# An antibody Fv and its mutants against a tetratricopeptide repeat protein

The target, a tetratricopeptide repeat protein from Pseudomonadota: MRNWPQESKQALRLLAAARYFLPEALDCPADLERGYHTALRLGECPAALDALEQIGYLHSGHETEAHFWKELYYAAQQMGLPEHALRYQEQIRIISAMLRMQG

The starting Fv, numbered sequentially along each chain: VH: DVQLVESGGGLVQPGGSRKLSCSASGFDLFFYRIHWVRQAPEKGLEWVAYILELPEIQYYADTVKGRFTISRDDPKNTLFLQMTSLRSEDTAMYYCVRLRPNSSGQPEDFWGQGTTLTVSS VL: DIVMTQATSSVPVTPGESVSISCRSSKSLVTSKGINYLYWFLQRPGQSPQLLIYRAKYLFSGVPDRFSGSGSGTAFTLTISRLEAEDVGVYYCMQTYMNPLTFGAGTKLELK

The predicted pose of the binder on its target:
């Protein structure tokens, strides 16, 4: 197990916690979810983020999905990835609009 | 062969403690999220606890928060549920459950056979 | 938490008849891609729950085709055609759309 810098530890925690906000038995390619787990084990934050992003696009739901994208948004900020953060902010906006239309 | 085996149940007095085990075989525990689920006598199923791939990230049902601790021993491919301050309402069959979709769309869910905890004077 | 409701707790049955069991969720379980994260289990006396139907309508491997699932969003039905004596037990619905996992209270099928 690697000894990560404090900022990498925070991003890794956000990436691990984000999976909680997606369906547990999500229909996605098995190698994608295995890739996510491997990236977490190795502390490879960019690989974990990219895998989670792809998994997230396969899921669409209620306010819980917004929490998922918020975790990714904060992780991208911690990692200094502004283009990623903008994409996740857009997903949050889309979900919020959808929830208002259903309401 | 994929298998989940729960153990460690039995009779415990109120206020007591007990540690349950879930031994996994046929797969690497690290790559799966395993839940503890319980079933009280003549009642339905209740989710209890869940631990993420990072052991410091754990989730609990409100009914057990502060009393139960989930943990894992990856070299032994084993999950644990440490229970303290036990109450009569904790009496149940305890299962560990693996849920994961596969690429063909069929779930690969597995339930252990369960271990019974009885909390009684 | 998503509340899962099975309004009927027990149904007396006779082999050969058809039976339907209902399940409702407090929130929609369907994604924009049409996937419903709703599962049906049978628990026979003294056994662990066993999967029957996944994603609301798909029959799990090895489960007889007299079992079928229907519904979407917040309302779901499990139907057993030409019921057999071995089909008695408690039927649970479960959602995996949002953690934590939540279950209906169960519907028991008992022989008359």
């Amino acid at each position: 197990m690697r000894n990560w810098p404090q900022e990498s530890k925070q991003a890794l925690r956000l990436l691990a916690a984000a999976r909680y906000f997606l369906p547990e038995a999500l229909d996605c390619p098995a190698d994608l979810e295995r890739g996510y787990h491997t990236a977490l084990r190795l502390g490879e934050c960019p690989a974990a983020l990219d895998a989670l992003e792809q998994i997230g696009y396969l899921h669409s739901g209620h306010e819980t999905e917004a929490h998922f994208w918020k975790e990714l948004y904060y992780a991208a900020q911690q990692m200094g990835l502004p283009e990623h953060a903008l994409r996740y902010q857009e997903q949050i906006r889309i979900i919020s609009a959808m929830l208002r239309m259903q309401g | 062969d994929v298998q989940l085996v729960e153990s460690g149940g039995g009779l415990v007095q109120p206020g007591g403690s007990r540690k349950l085990s879930c031994s996994a075989s046929g797969f690497d525990l690290f790559f799966y999220r395993i839940h503890w689920v319980r079933q009280a006598p003549e009642k339905g199923l209740e989710w209890v606890a869940y631990i993420l791939e990072l052991p410091e990230i754990q989730y609990y049902a409100d009914t057990v928060k502060g009393r139960f601790t989930i943990s894992r021993d990856d070299p032994k491919n084993t999950l644990f549920l440490q229970m303290t301050s036990l109450r009569s309402e904790d009496t149940a069959m305890y299962y560990c459950v693996r849920l994961r979709p596969n690429s063909s769309g069929q779930p690969e869910d597995f339930w252990g056979q369960g271990t019974t905890l009885t909390v009684s004077s | 938490d998503i509340v899962m409701t099975q309004a009927t707790s027990s149904v007396p049955v006779t082999p050969g008849e058809s039976v339907s069991i209902s399940c409702r969720s407090s929130k929609s379980l369907v994604t924009s891609k049409g996937i419903n994260y709703l599962y049906w289990f049978l628990q026979r006396p003294g056994q662990s729950p066993q999967l029957l139907i996944y994603r609301a309508k798909y029959l799990f491997s090895g489960v007889p085709d007299r079992f079928s699932g229907s519904g979407s969003g917040t309302a779901f039905t499990l139907t057993i055609s030409r019921l057999e004596a071995e089909d008695v037990g408690v039927y649970y619905c479960m959602q995996t759309y949002m953690n934590p996992l939540t279950f209906g209270a169960g519907t028991k099928l008992e022989l008359k």

All structures and binding outcomes here were computed, and none was measured in an experiment.

## VH L99R + VH P101F

In CDR-H3, VH L99 lay against target E24 and VH P101 against target A25. Replacing them with arginine and phenylalanine decreased predicted affinity. No reliable pose emerged, so the new contacts were unknown, though the larger side chains may have crowded this target loop. The starting design remained the parent sequence.

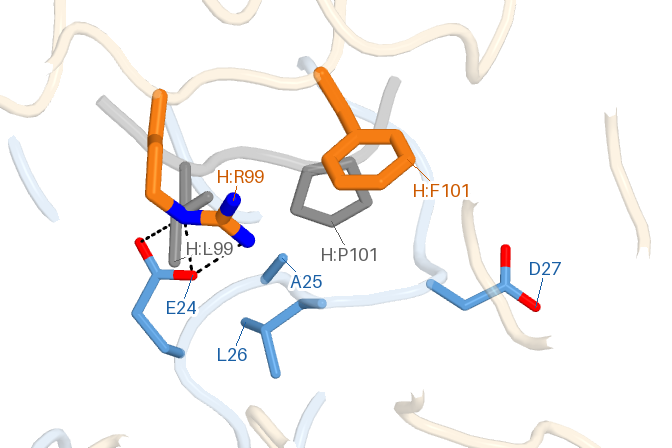
VH L99R + VH P101F near target E24, A25, L26 and D27, with old side chains gray, new ones orange and target residues blue. In every panel, a dashed line is a polar contact in that particular model; the text goes by what most predictions agree on, which may be fewer bonds.

## VH Y59F + VH P101L

This mutant removed the hydroxyl of VH Y59, which rested on target Y20, and put leucine in place of VH P101, beside target A25. The modelled interface deteriorated, and the pair was dropped. Without a dependable structure, neither mutation could be singled out.

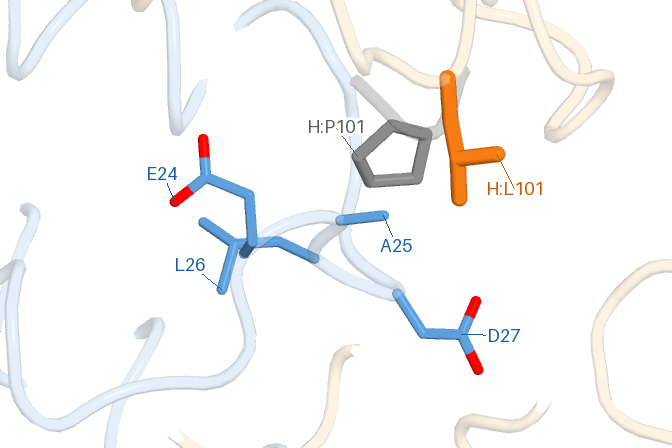
VH P101L beside target E24, A25, L26 and D27.

## VH Y50D

VH Y50 in CDR-H2 packed against target Y20. Aspartate here was predicted to be tolerated, with no clear gain, so the parent sequence stayed. VH D50 hydrogen-bonded to target Y20 and VH L52 took up packing against that ring, while VH R33 lost its salt bridge to target E33 and its hydrogen bond to target H37. These gains and losses may have cancelled out.

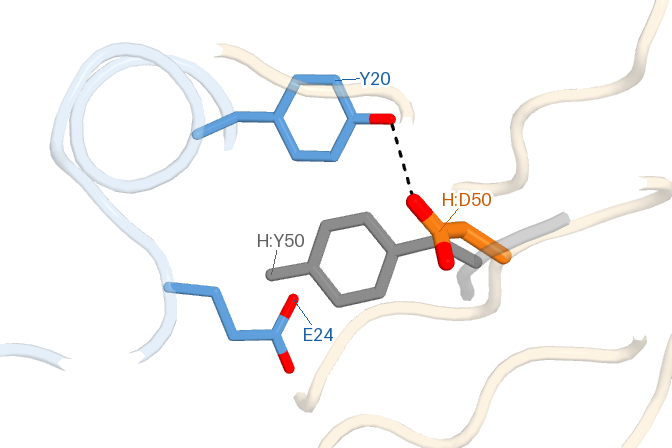
VH Y50D with target Y20 and E24.

## VH F30D + VL T96F

VH F30 in CDR-H1 leaned on target H37 and R41. VL T96 in CDR-L3 touched target A25 and shared a backbone hydrogen bond with target E24. Mutating both was expected to reduce affinity sharply, and the mutant was discarded. Its placement was uncertain, but a bulky ring at VL 96 might have obstructed the close approach of the two backbones.

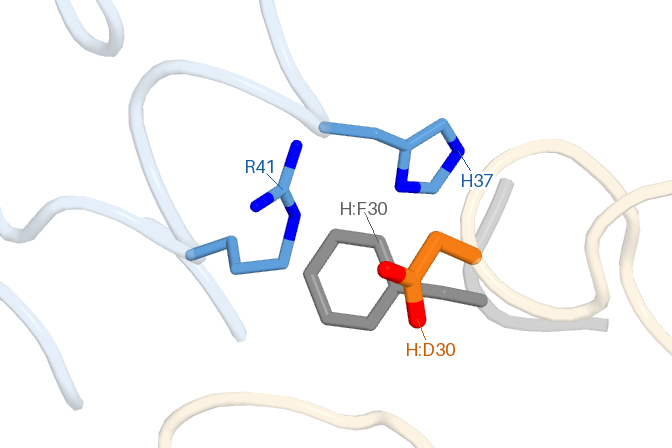
VH F30D next to target H37 and R41.

## VL M98E

Glutamate replaced VL M98, which contacted target T64 from CDR-L3. Predicted affinity decreased, and methionine was retained. No trustworthy pose was available to show why, although a negative charge so near target E63 could have been unfavorable.

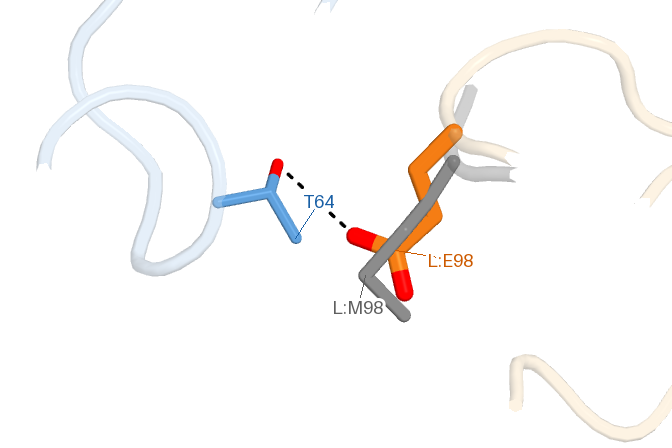
VL M98E with target T64.

## VH P101I + VL Y37F

VH P101 touched target A25, while VL Y37 in CDR-L1 packed against target P23, A25 and L26 and hydrogen-bonded to the backbone of target D27. The double mutant was predicted to be severely damaging and was set aside. It gave no convincing complex. Phenylalanine lacks the hydroxyl that tyrosine uses for hydrogen bonding, a plausible cost, but the isoleucine could also have contributed.

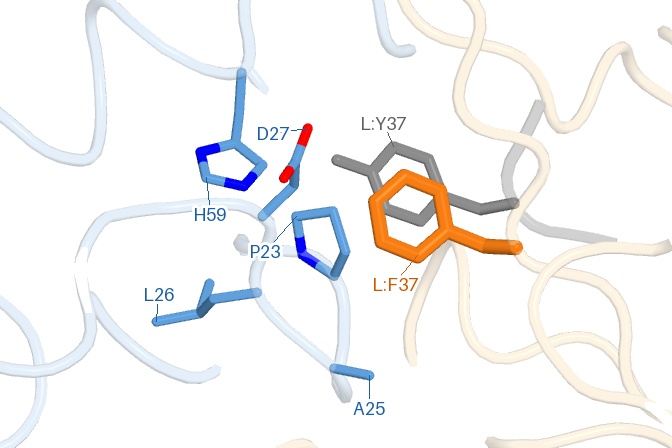
VL Y37F among target P23, A25, L26, D27 and H59.

## VH H35Y

VH H35 both packed against target E24 and hydrogen-bonded to it. With tyrosine in its place, the mutant was inferior by the score and was not kept. The binding geometry was unresolved, but the longer side chain probably could not reproduce the bond in the space around the glutamate.

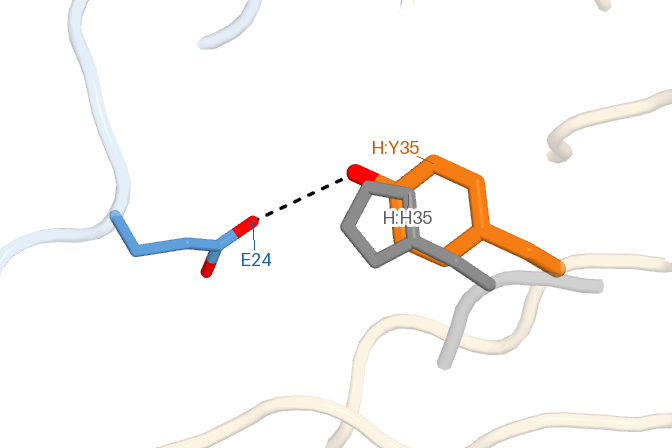
VH H35Y facing target E24.

## VH I57L

VH I57 in CDR-H2 contacted only R13 on the target. Changing it to its isomer leucine increased predicted affinity, and this mutant became the parent sequence. VH L57 reached target A16 and A17 as well as R13, and VL Y97 gained a hydrogen bond to the backbone of target E63. Leucine branches farther from the backbone than isoleucine, which likely let it cover the flat patch that the alanines form on this helix.

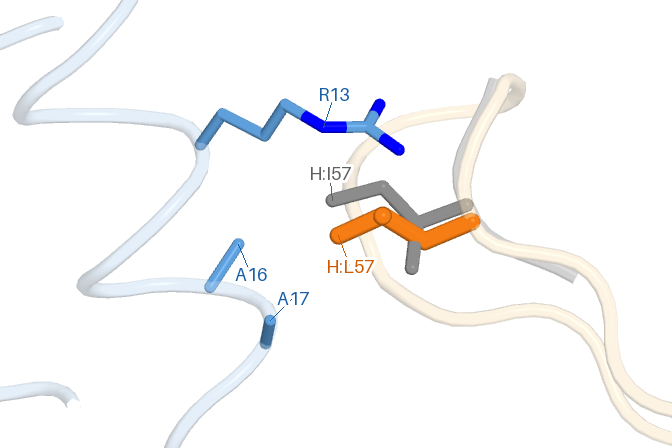
VH I57L against target R13, A16 and A17.

## VH F31D + VH P101T

VH F31 lay across target R34, H37 and R41, whereas VH P101 only grazed target L26 in the current parent sequence. The two polar replacements were predicted to be advantageous, and both were carried forward. VH D31 formed a salt bridge with target R41 and a backbone hydrogen bond to target H37, while VH T101 hydrogen-bonded to the backbone of target A25 and L26. VH F30 lost touch with target H37. An acid suits that basic helix face, and a small hydroxyl suits exposed loop backbone, so either or both may have helped.

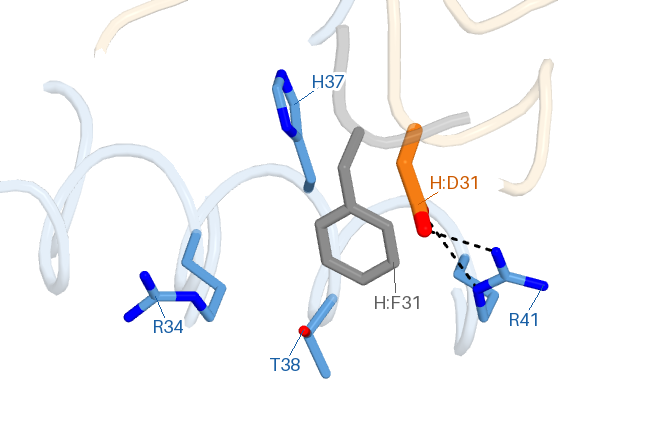
VH F31D with target R34, H37, T38 and R41.

## VH T101V + VH S103N + VL T96L + VL M98F

In the parent sequence, VH T101 bonded to the backbone of target A25 and L26, and VH S103 brushed target A30. VL T96 packed against target E24 and hydrogen-bonded to its backbone, and VL M98 touched target T64. Predicted affinity fell steeply with the four mutations, so none was adopted.

VH V101 merely packed against target A25, and VL F98 found no lasting partner. VL L96 touched target A25 and kept only the backbone-to-backbone bond with target E24. VL R55 also lost its bonds to the backbone of target A25 and L26. Although VH N103 bonded to the backbone of target C28, the thinner hydrogen-bond network along this loop probably outweighed that gain.

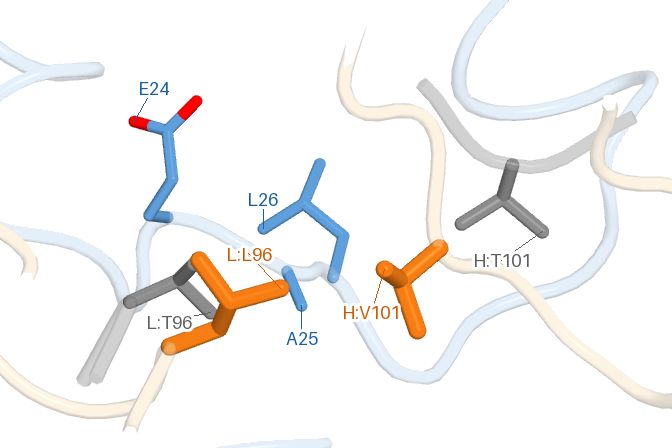
VL T96L and VH T101V around target E24, A25 and L26.

## VH L57G + VL S32V

VH L57 covered target R13, A16 and A17, and VL S32 hydrogen-bonded to the backbone of target S60. The modelled interface deteriorated greatly when they became glycine and valine, leaving the parent sequence in place. No credible pose was found. Glycine offers no side chain for packing and valine no hydroxyl, so either loss could have mattered.

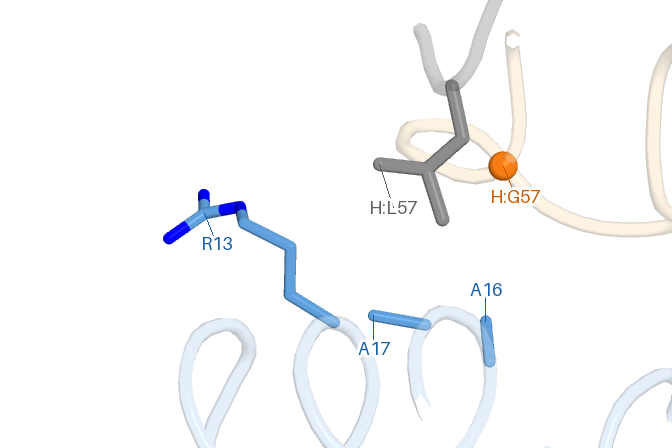
VH L57G near target R13, A16 and A17.

## VL I35T + VL Y97L

VL I35 sat against target D27, and VL Y97 against target H62. Together, these mutations were expected to enhance affinity, and the mutant became the next parent sequence. VL T35 kept the packing and added a hydrogen bond to target D27, while VL L97 still contacted target H62. VH D31 lost its backbone bond to target H37. Giving the aspartate a polar neighbor was a plausible source of the gain, though neither mutation was tested alone.

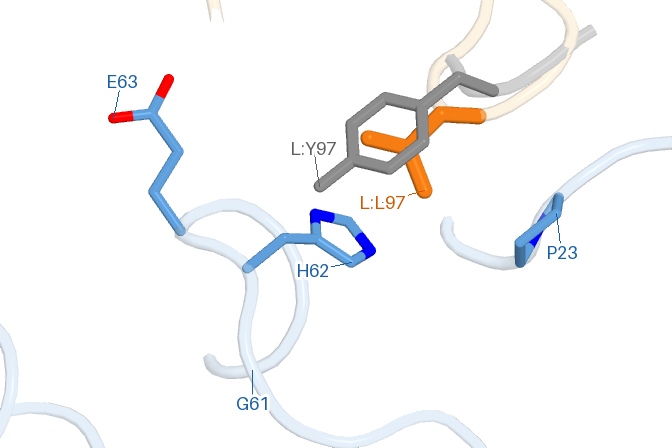
VL Y97L with target P23, G61, H62 and E63.

## VH D31E + VL K27R

These mutations preserved the charges of two salt-bridging residues: VH D31, paired with target R41, and VL K27, paired with target E63. Predicted affinity was essentially unchanged, and the parent sequence stood. VL R27 kept its bridge, whereas VH E31 lost its own and made a backbone hydrogen bond to target H37. That particular salt bridge therefore seemed replaceable.

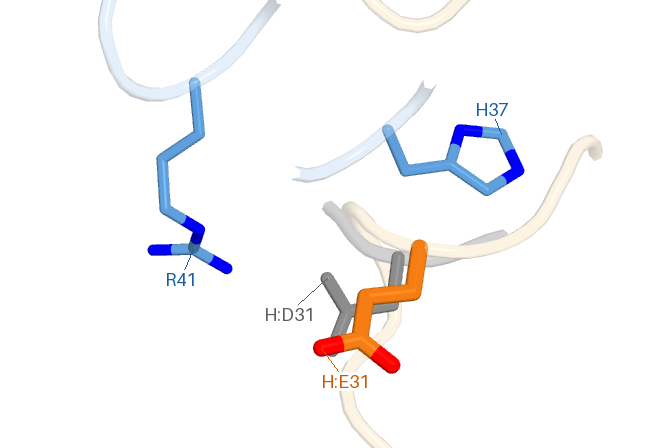
VH D31E beside target H37 and R41.

## VH E53K + VH L54W

In CDR-H2, VH E53 packed against target H37 and L40, and VH L54 against target L12, R13 and A16. The charge reversal and larger side chain were together predicted to be damaging, and were not retained. VH K53 made no consistent contact, perhaps because this helix face was already positive. VH W54 shifted to target R2, W4 and K9, suggesting that it was too large for the leucine's site. A new contact between VH P55 and target R13 apparently did not compensate.

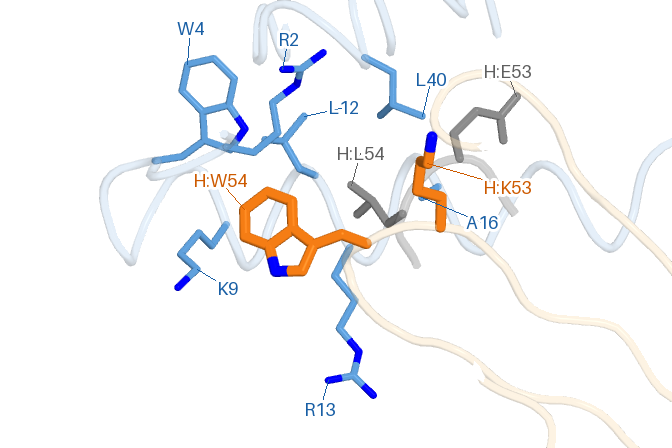
VH L54W and VH E53K with target R2, W4, K9, L12, R13, A16 and L40.

## VH D31S + VH R33Y + VL K33F + VL T96N

VH D31 formed a salt bridge with target R41. VH R33 bridged to target E24 and E33, despite lying against the like-charged target R19. VL K33 touched target L58, and VL T96 packed against target E24 and bonded to its backbone. This mutant was far inferior by the score and was abandoned.

VH S31 disengaged, and VH Y33 packed against target R19, E24 and H37 without salt bridges. VL F33 still touched target L58, while VL N96 kept its packing but lost its hydrogen bonds. VH R100 picked up a bridge to target E33, but the loss of polar partners for target E24 likely cost more.

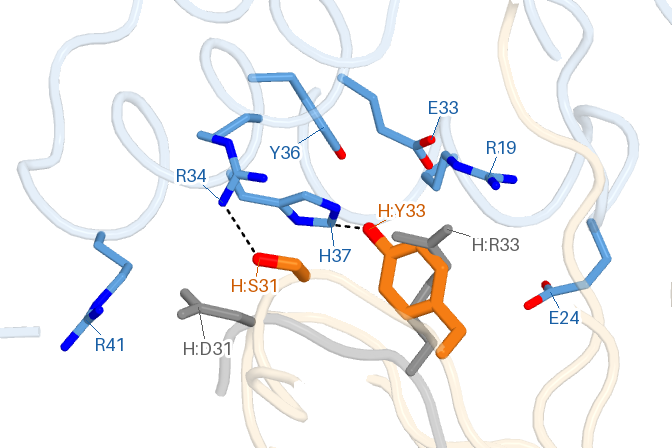
VH R33Y and VH D31S amid target R19, E24, E33, R34, Y36, H37 and R41.

## VH F30E + VH I34L + VH N102D + VH G105D

VH F30 rested on target R41 and VH N102 skimmed target A30, while VH I34 and VH G105 had no stable target contact. With all four mutated, the modelled interface improved, and the set was kept.

VH E30 only lightly touched target H37 and R41, as did VH D102 with target A30 and R34. VH L34 and VH D105 stayed out of contact. VH H35 gained a hydrogen bond to target E24, while VH T101 and VL T96 each lost one to the target backbone. These contacts did not clearly explain the gain, although added negative charge may have complemented target R34 and R41.

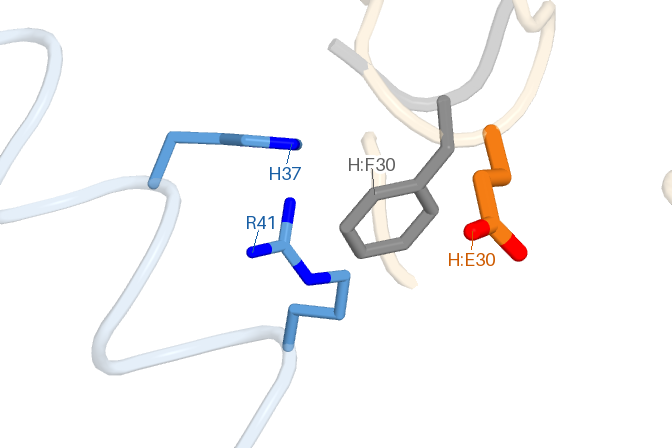
VH F30E near target H37 and R41.

## What the predictions favor against this target

That last mutant was the best overall, with a confidently modelled interface and much higher predicted affinity than the starting design. It carried F30E + F31D + I34L + I57L + P101T + N102D + G105D in VH and I35T + Y97L in VL.

Its sequence: VH: DVQLVESGGGLVQPGGSRKLSCSASGFDLEDYRLHWVRQAPEKGLEWVAYILELPELQYYADTVKGRFTISRDDPKNTLFLQMTSLRSEDTAMYYCVRLRTDSSDQPEDFWGQGTTLTVSS VL: DIVMTQATSSVPVTPGESVSISCRSSKSLVTSKGTNYLYWFLQRPGQSPQLLIYRAKYLFSGVPDRFSGSGSGTAFTLTISRLEAEDVGVYYCMQTLMNPLTFGAGTKLELK

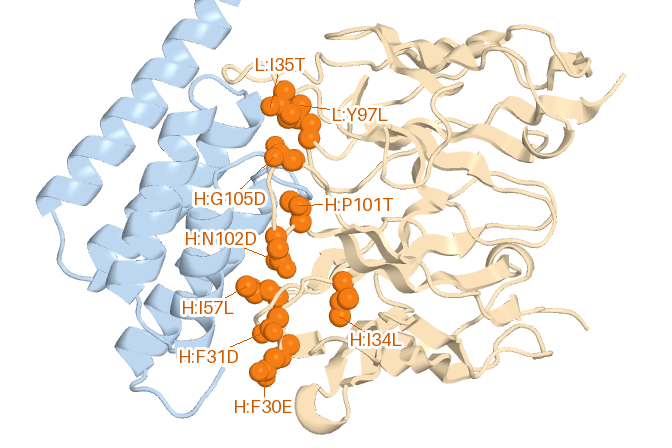
The final complex, with the target pale blue, the binder pale orange and side chains that differ from the start shown as orange spheres.

The predictions favored a network of polar partners for the target loop from P23 to D27. VH R33, H35 and Y50 bonded to target E24, with VH L99 and VL L101 packed against it and VL T96 meeting its backbone. VL K33, T35, Y37 and R55 engaged target D27. At VH 101, threonine was the only replacement found in an improved mutant, although its bonds were not evident in the final model.

Elsewhere, the models favored leucine at VH 57 over target A16 and A17, a moderately sized hydrophobic residue at VH 54, and acidic residues facing target R34, H37 and R41. That last preference depended on context, since VH F30D belonged to a much poorer double mutant. Near target S60 to T64, they supported a hydroxyl at VL 32, a positive charge at VL 27, leucine at VL 97 and methionine at VL 98.

The clearest changes to avoid were tyrosine at VH 35 and glutamate at VL 98, each predicted to be damaging alone. Combined mutations also argued, less directly, against replacing VL T96 or VH R33, placing F, L, I or V at VH 101, putting lysine at VH 53, or stripping hydroxyls that bond to the target backbone.